An aspartate, the first of an adjacent pair, lies in a loop on the ferredoxin subunit of a non-heme iron oxygenase from Alphaproteobacteria. This loop and the surface around it are the target of an antibody Fv. All the structures and binding effects described here come from computer prediction, not from experiment.

Target sequence: MTSTQDEGEWVAVIAAADVPLGAMVPLEIGDLKIAIYNVDDIYLATSNVCTHQFALLTDGWLDGVMVECPLHGGQFDVTDGKAQGGTVTCDLATYPCREVNGLVEIRLTGVSP

Starting heavy and light chains: VH: QVQLVQSGAEVKKPGSSVKVSCKASGGTDSNYIISWVRQAPGQGLEWMGWIITRNGNTNYAQKFQGRVIITADESSNTAYMELNSLKSEDTAVYYCAKLDRYYDSSSSSSLTFVLGIWGQGTMVTVSS VL: DIVLTQTPLSLPVSLGDQASISCRSSQSALDSNGNLNLHWYLQKPGQSPKLLIYKASNRASGVPDRFSGSGSGTDFTLKISRVEAEDLGVYFCSQKSLKNRRTFGAGTKLELK

Predicted structure:
């Protein structure tokens, strides 16, 4: 429970009910553009900015674990942020993400590739 | 094929804590979703929680909320489960298991995560 | 919390018998996509559990076709058409909640008469 790490605190960012199964939802927190996903009732968070040409991923579509950027069709696996080749070669930043008492929480010090 | 190797058996006193490790090897994935499940002697399986090792996302069973801490060290491909304030009823074999994705490649609606690969188990005995 | 009730708790058999194991859930096993989220595991003596059937009726890799799963709503059945010695052990059903928290049935021990 108690942590002395400098990785930031958990921040409640959206109600879990607002991220239904298969959804992806954009958030902006300060300068960060974040996407929240519900994949098989696992809540996940990545940067919402495609690493190629900086389109927003939530303007594309999610098929299972694969998000496709609307601009040039770059694909990422949202479970680990990994670029799936093609026009994208850099992974998405990911953020720790959990559900507590009906709220999705993230830790804003993200985990980058 | 991924293999999960757990730390060895432990004997603990009531009120203490235990930390069990689970090292993943042999796979090509950079990220794992590791679940912890326990089995008291002669009893069934009891799910404790999971972690996504790359980003630290966790989900805990309500029963263990506040007593269990699941962590991961991505650089060593190792997950940890720490159970605090041990009682005699915490005597059990503790398993780690990897959540595997199962879906029909033609439909995302078939996606689910199941406990596909299990560690060998770690016996934790809590006695005075 | 989801409660899974398995019957019988012990199932004595002779090799070659047909066996049938029930699992009844306190809540529907359907997710919002219409998939059944009920799974079966086998734990052989001295071993870790192994996935047998996923999504009620799908055999995991390497599982012989003498195993079949069926059911809908809250009532599910695992059948073994001809029991072999390697099938002995404890069978568990499992279901996840909408918060991706898992529960297991108490187990059914398949054992020789």
């Amino acid at each position: 429970m108690t942590s002395t790490q400098d990785e930031g605190e958990w921040v409640a960012v959206i109600a879990a009910a607002d991220v239904p199964l298969g959804a992806m939802v954009p958030l902006e927190i300060g300068d960060l553009k974040i996407a929240i996903y519900n994949v098989d009732d696992i809540y996940l968070a990545t940067s919402n900015v495609c690493t190629h040409q900086f389109a927003l991923l939530t303007d594309g579509w999610l098929d299972g674990v694969m998000v496709e950027c609307p601009l040039h069709g770059g694909q990422f696996d949202v479970t680990d942020g990994k670029a799936q080749g093609g026009t994208v070669t850099c992974d998405l930043a990911t953020y720790p993400c959990r559900e507590v008492n009906g709220l999705v929480e993230i830790r804003l010090t993200g985990v980058s590739p | 094929q991924v293999q999960l190797v757990q730390s060895g058996a432990e004997v603990k006193k009531p009120g203490s804590s235990v930390k069990v490790s689970c090292k993943a090897s042999g796979g090509t994935d950079s990220n794992y979703i590791i679940s912890w499940v326990r089995q008291a002697p002669g009893q069934g399986l009891e799910w404790m929680g999971w972690i996504i090792t790359r980003n630290g996302n966790t989900n805990y069973a309500q029963k263990f909320q506040g007593r269990v801490i699941i962590t991961a060290d991505e650089s060593s491909n190792t997950a940890y489960m720490e159970l605090n304030s041990l009682k005699s009823e915490d005597t059990a074999v503790y398993y780690c298991a990897k959540l595997d994705r199962y879906y029909d490649s033609s439909s995302s609606s078939s996606l689910t995560f199941v406990l596909g690969i299990w560690g060998q188990g770690t016996m934790v005995t809590v006695s005075s | 919390d989801i409660v899974l009730t398995q019957t019988p708790l012990s199932l004595p058999v002779s090799l070659g018998d047909q066996a049938s194991i029930s699992c009844r859930s306190s809540q529907s096993a359907l997710d919002s996509n219409g998939n059944l989220n009920l799974h079966w595991y086998l734990q052989k003596p001295g071993q870790s559990p192994k996935l047998l059937i996923y999504k009620a009726s799908n055999r995991a890799s390497g599982v012989p076709d003498r195993f079949s799963g069926s059911g809908s709503g809250t009532d599910f059945t695992l059948k073994i058409s001809r029991v072999e010695a390697e099938d002995l052990g404890v069978y568990f059903c499992s279901q996840k909640s909408l918060k991706n928290r898992r529960t297991f049935g108490a187990g059914t021990k398949l054992e020789l008469k």

Numbering runs sequentially along each chain, and binder residues are marked heavy or light. Initially, light K96, light N100 and heavy F113 surround target D40, heavy R101 pairs with target D77, and heavy N31 and R54 reach target T79 and D80. Each design is made from the best one so far, called the reference, and compared with it.

With heavy S108F, light K96G and light N100D, predicted binding weakens greatly. Heavy S108 has no lasting contact, but light K96 forms salt bridges with target D40 and D41, and light N100 hydrogen-bonds to that loop's backbone and rests against target I42. The variant cannot be placed reliably. Removing a positive charge and adding a negative one beside the aspartates is a plausible cause, though no replacement is isolated.

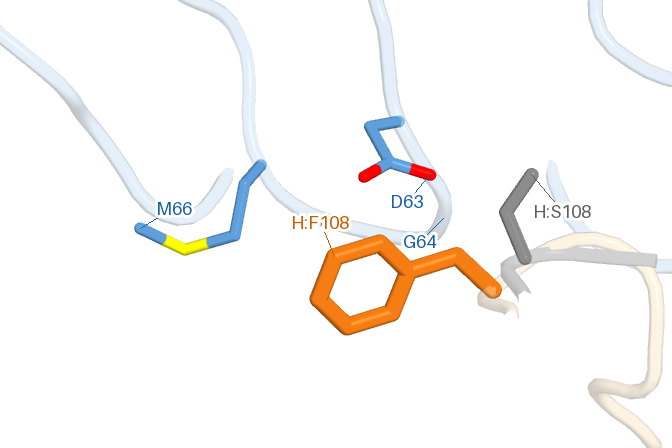
Heavy S108F, overlaid on the reference pose near target D63, G64 and M66, with the old side chain gray, the new one orange and target residues blue. Here and below, any dashes link polar atoms that lie close in one sampled model; the description keeps to bonds found in a majority of the models.

For the variant with heavy N31Y, heavy R54L and light S32V, the modelled interface binds worse. In the reference, heavy N31 and R54 hydrogen-bond to the backbone of target T79 and D80, respectively, while light S32 only grazes target L21. Leucine cannot supply arginine's bond, and tyrosine is much bulkier than asparagine, but the variant's pose is too uncertain to assign blame.

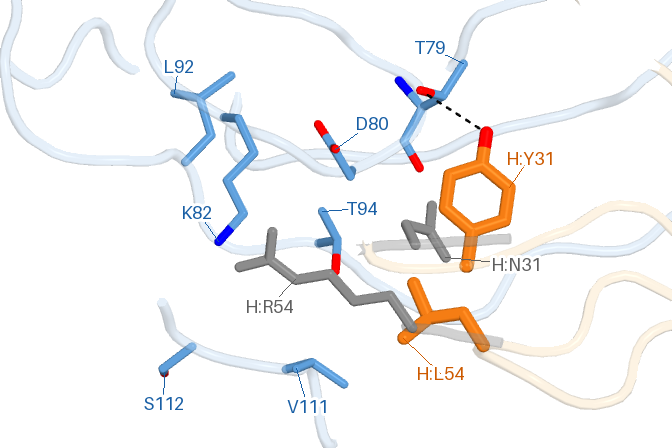
Heavy R54L and N31Y beside target T79, D80 and K82.

After heavy S108G alone, the predicted affinity is lower. The serine makes no persistent contact and the variant has no dependable pose, so contacts do not explain the loss. Glycine may make the long CDR-H3 loop too flexible.

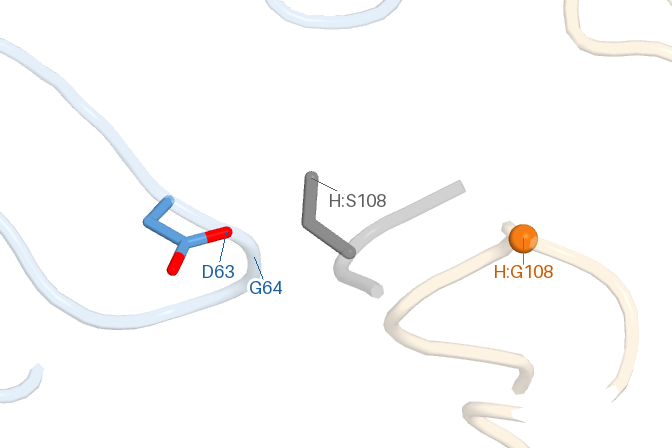
Heavy S108G, overlaid on the reference pose near target D63 and G64.

The heavy F113L variant is predicted to bind about as well as the reference. The phenylalanine in CDR-H3 lies against target V39 and D40, whereas leucine lies against D40 and I42, and heavy I33 now reaches target I42 too. The backbone hydrogen bond from heavy 113 to target D40 survives. One hydrophobic contact apparently substitutes for another, and the reference is unchanged.

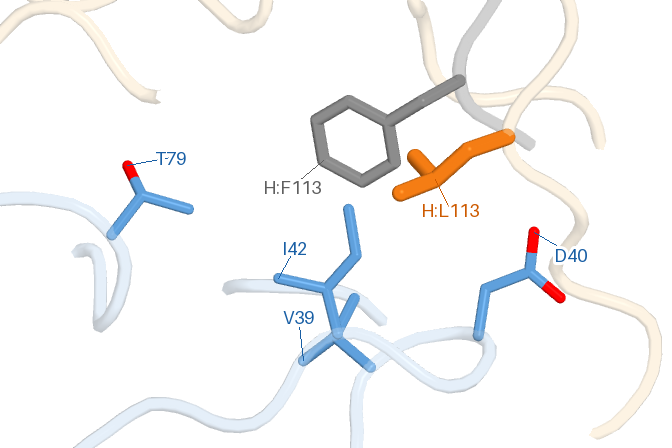
Heavy F113L among target V39, D40 and I42.

Once heavy N55Y, heavy S108P and light N100K are introduced, the binder is expected to hold the target far more loosely. Of the original residues, only light N100 has regular contacts, with the target's D40 backbone and I42. No trustworthy pose emerges. Lysine may fit that spot poorly despite the nearby negative charge, or proline may distort CDR-H3, but the three effects cannot be separated.

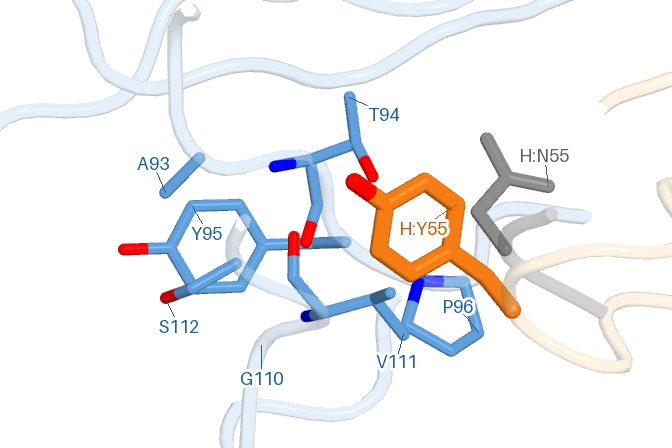
Heavy N55Y, overlaid on the reference pose near target T94, Y95 and P96.

Light K96Y renders the binder much less sticky toward the target in the prediction. The lysine in CDR-L3 pairs with target D40 and D41, which neutral tyrosine cannot do, and the variant finds no convincing position. Because this replacement stands alone, it shows that the position matters, most likely through its charge, although tyrosine's bulk may contribute.

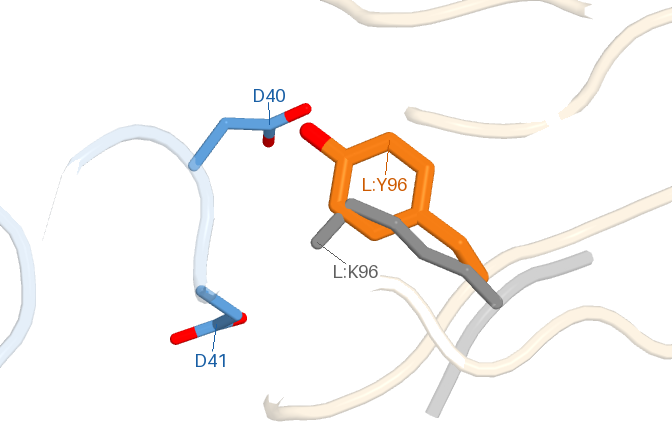
Light K96Y, overlaid on the reference pose beside target D40 and D41.

With heavy S30T, R54I and N55Y, predicted binding improves. Heavy S30 merely brushes target K82, whereas threonine rests against it and hydrogen-bonds to target D80. Heavy I54 gives up arginine's bond to the target D80 backbone and only skims T79. Heavy Y55, replacing an asparagine with no regular partner, lies against target L44, T94 and Y95 and hydrogen-bonds to the backbone of A45 and V78. Heavy R101 also gains a hydrogen bond to target T79.

The new contacts seem to outweigh the lost one, though the credit is shared. Heavy N55Y evidently does not doom a design by itself, despite its earlier appearance in a weaker one. All three replacements enter the reference.

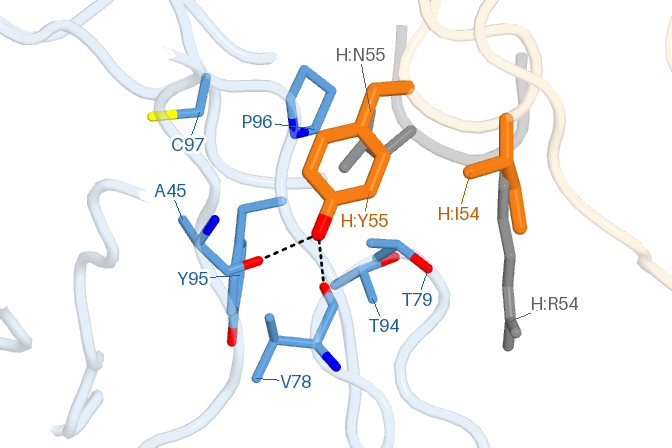
Heavy N55Y and R54I near target A45, V78, T79, T94 and Y95.

For the heavy Y55F variant, the interface is predicted to bind much as before. Phenylalanine loses tyrosine's hydrogen bonds and its contact with target L44, but stays against T94 and Y95 and adds P96. Heavy I33 also meets target I42. The hydroxyl therefore seems dispensable here, perhaps because the ring's packing compensates. The reference keeps tyrosine.

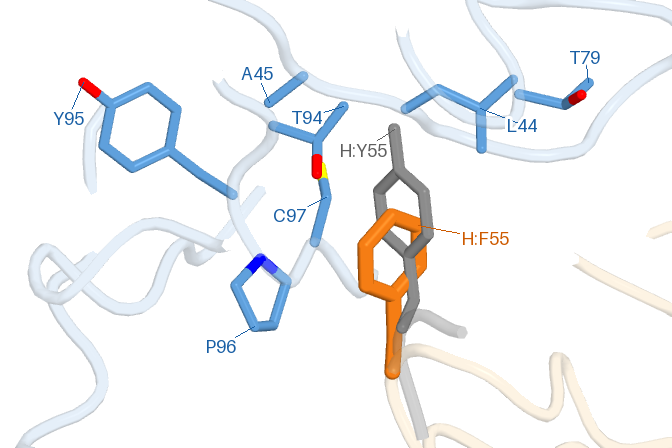
Heavy Y55F beside target L44, T94, Y95 and P96.

After heavy Y55I, heavy L111N and light S32V, the computed affinity is far lower. Isoleucine replaces the ring lying against target L44, T94 and Y95, a polar amide replaces the leucine touching target G64, and valine replaces a serine at the margin of target L21. Poorer packing at either heavy position could be responsible, but without a reliable pose this remains conjecture.

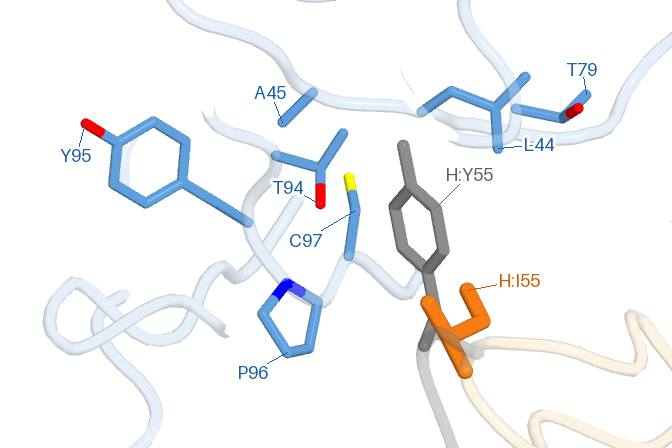
Heavy Y55I near target L44, T94, Y95 and P96.

The design with heavy Y55N, heavy N57T and light K96R is about level with the reference in predicted binding. Heavy N55 touches only target P96, giving up the tyrosine's broad contact. Heavy T57 exchanges asparagine's packing and backbone hydrogen bond at target C97 for contact with R98. Light R96 retains the salt bridges to target D40 and D41. A level result can conceal opposing effects, and none of these replacements is carried forward from this design.

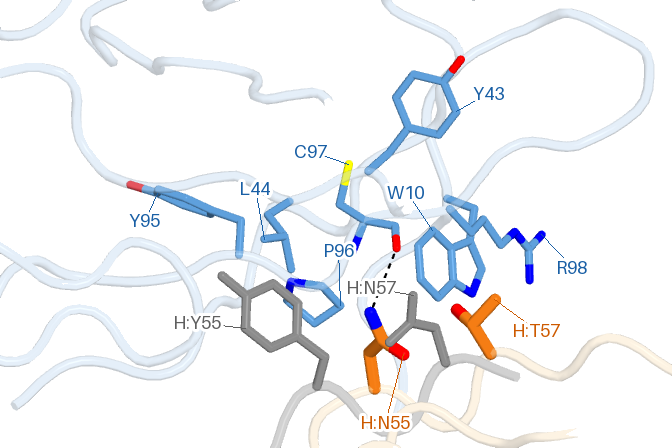
Heavy Y55N and N57T near target Y95, P96, C97 and R98.

Once heavy N57T is made alone, the binder is predicted to grip the target far more tightly. This CDR-H2 residue again leaves target C97, and now nestles against both W10 and R98. Heavy Y55 loses its contact with target T94 and its bond to the V78 backbone. Threonine's compact, methyl-bearing side chain probably suits the tryptophan ring and the arginine's hydrocarbon stem, a fit worth more than the lost bonds.

This design becomes the reference. It also suggests that heavy Y55N, light K96R or the two together cancelled the benefit in the preceding design.

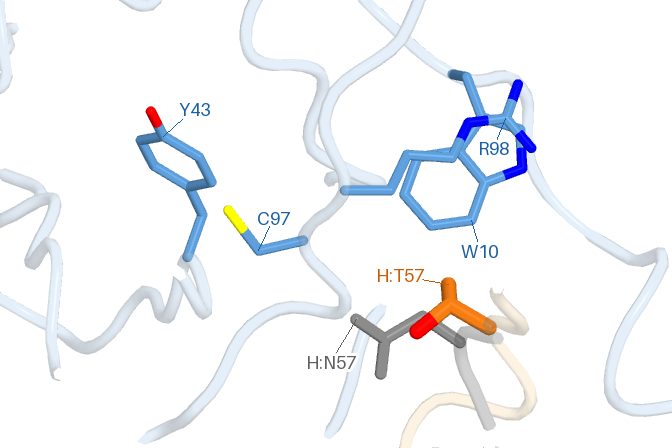
Heavy N57T among target W10, C97 and R98.

Together, heavy L115E, light K96R and light R101G make the modelled binder much less adherent. Neither heavy 115 nor light 101 has a stable contact before or after. Light R96 pairs with target D40 and bonds to its backbone, but lacks lysine's bridge to D41. Heavy T112 gains a hydrogen bond to target D40, while light N100 loses one, along with its contact to target I42, and light K99 loses a salt bridge to target E99. The replacements may disturb CDR-L3, and they also make the binder more negative against an acidic surface.

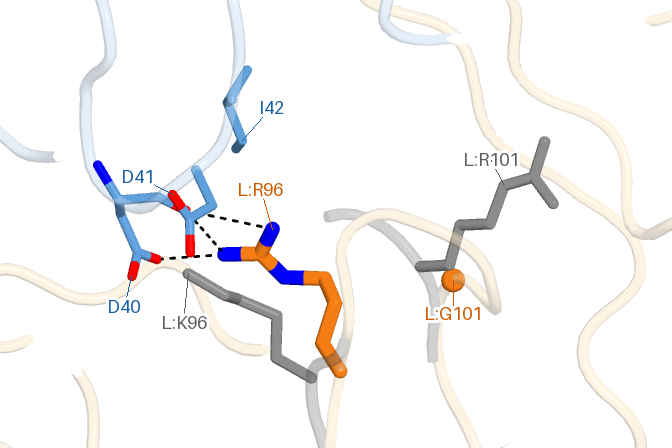
Light K96R and R101G near target D40, D41 and I42, with the reference overlaid on the new pose.

With heavy T30Y, predicted binding weakens. Tyrosine preserves the contact with target K82 but loses threonine's hydrogen bond to target D80. Both side chains carry a hydroxyl, yet tyrosine presumably holds it too far from the backbone to serve the same partner.

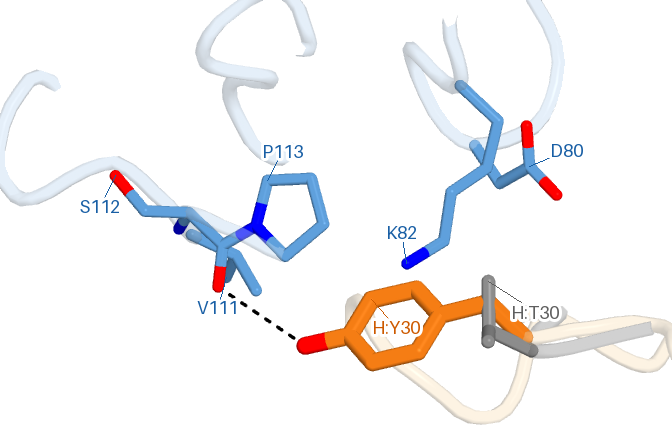
Heavy T30Y beside target D80 and K82.

For the variant with heavy L111F, heavy T112I and light A29P, the modelled interface binds better. Heavy L111 touches only target G64, whereas phenylalanine spreads across V39, D40, G64 and V65. Heavy I112 settles against target D40, which threonine hardly reaches. Light 29 stays out of steady contact. Elsewhere, heavy I52 meets target I42 and heavy Y103 lies against target D63 and bonds to its backbone, while light K96 loses packing against target D40 but keeps its salt bridges.

Fuller coverage by CDR-H3 is a reasonable explanation, although the individual contributions are unknown. All three replacements join the reference.

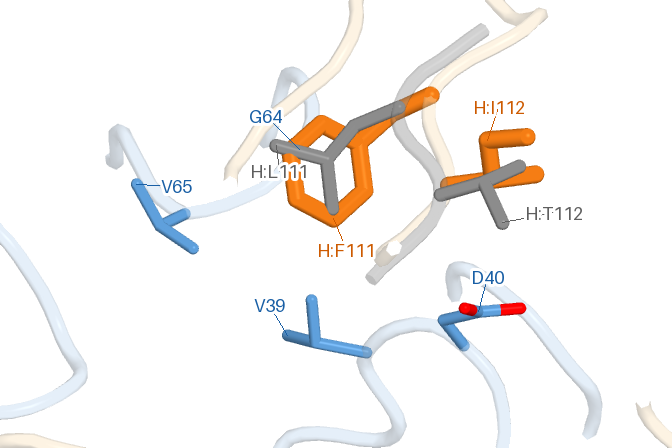
Heavy L111F and T112I beside target V39, D40, G64 and V65.

After heavy S108G, heavy V114T and light K96R, the expected affinity is much lower. Heavy 108 and 114 make no sustained contact in either form, and light R96 keeps the bridges to target D40 and D41 while adding packing against D40. Farther away, heavy I54 loses a contact with target D80, and heavy Y55 loses a bond to the target Y95 backbone. These changes hardly explain so large a decline. Heavy S108G, unfavorable alone earlier, may again loosen CDR-H3.

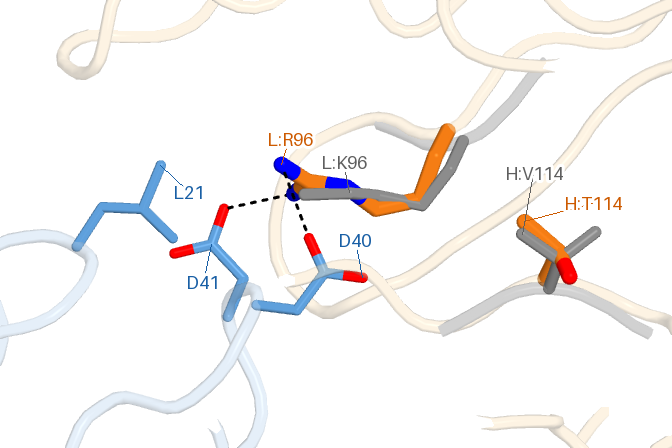
Light K96R and heavy V114T, with target L21, D40 and D41.

The variant with heavy T53P, light N37L and light K96R is predicted to be a far weaker binder than the reference. Originally, heavy T53 has no regular partner, light N37 just reaches target D40, and light K96 pairs with D40 and D41. No credible pose is found for the variant. Proline could reshape CDR-H2 and leucine could be unwelcome beside a carboxylate. Arginine keeps the charge, and as it is never tested alone, its own effect stays unresolved.

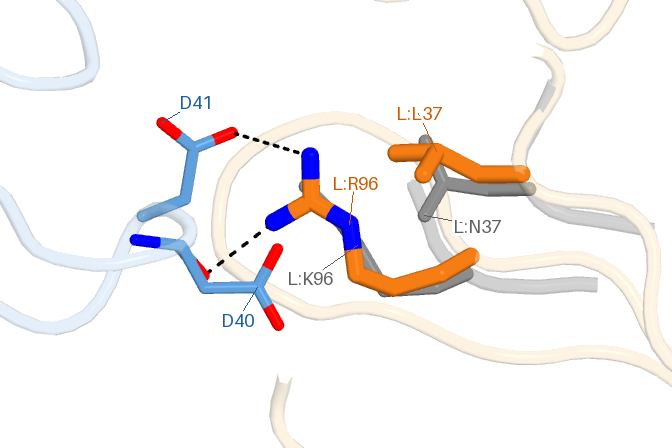
Light K96R and N37L near target D40 and D41.

The best design overall therefore carries heavy S30T, R54I, N55Y, N57T, L111F and T112I, with light A29P. Its interface is modelled with confidence, and it is predicted to bind far better than the starting antibody.

Final heavy and light chains: VH: QVQLVQSGAEVKKPGSSVKVSCKASGGTDTNYIISWVRQAPGQGLEWMGWIITIYGTTNYAQKFQGRVIITADESSNTAYMELNSLKSEDTAVYYCAKLDRYYDSSSSSSFIFVLGIWGQGTMVTVSS VL: DIVLTQTPLSLPVSLGDQASISCRSSQSPLDSNGNLNLHWYLQKPGQSPKLLIYKASNRASGVPDRFSGSGSGTDFTLKISRVEAEDLGVYFCSQKSLKNRRTFGAGTKLELK

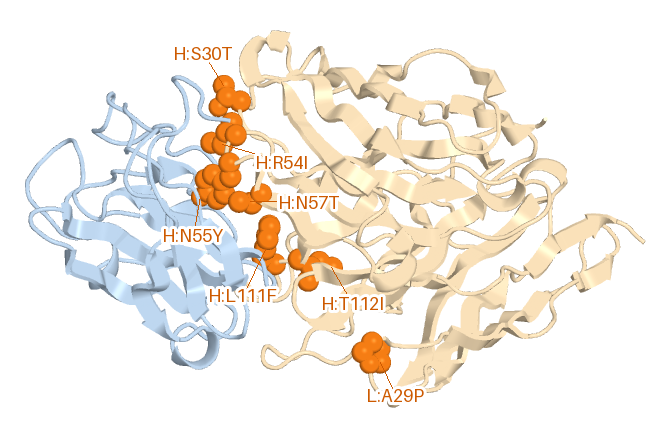
The final complex, with the target pale blue, the binder pale orange and side chains that differ from the start shown as orange spheres.

The predictions favor a binder that meets target D40 and D41 with a positive charge, lysine at light 96, and retains light N100 to hydrogen-bond with that loop. Nearby, they favor hydrophobic side chains at heavy 111 to 113 covering target V39, D40, I42, G64 and V65, with phenylalanine or leucine serving about equally at heavy 113. Salt bridges from heavy R101 to target D77 and light K99 to target E99 accompany this arrangement, though neither is tested directly.

The clearest single gain comes from threonine at heavy 57, against target W10 and R98. An aromatic ring at heavy 55 appears to suit the surface around target Y95 and P96, and a short hydrogen-bonding threonine at heavy 30 suits target D80. The predictions disfavor tyrosine at light 96 or heavy 30, and glycine at heavy 108, even though that position has no steady contact. On the weaker evidence of combined replacements, they also discourage adding negative charge near the acidic loop or exchanging light K96 for arginine.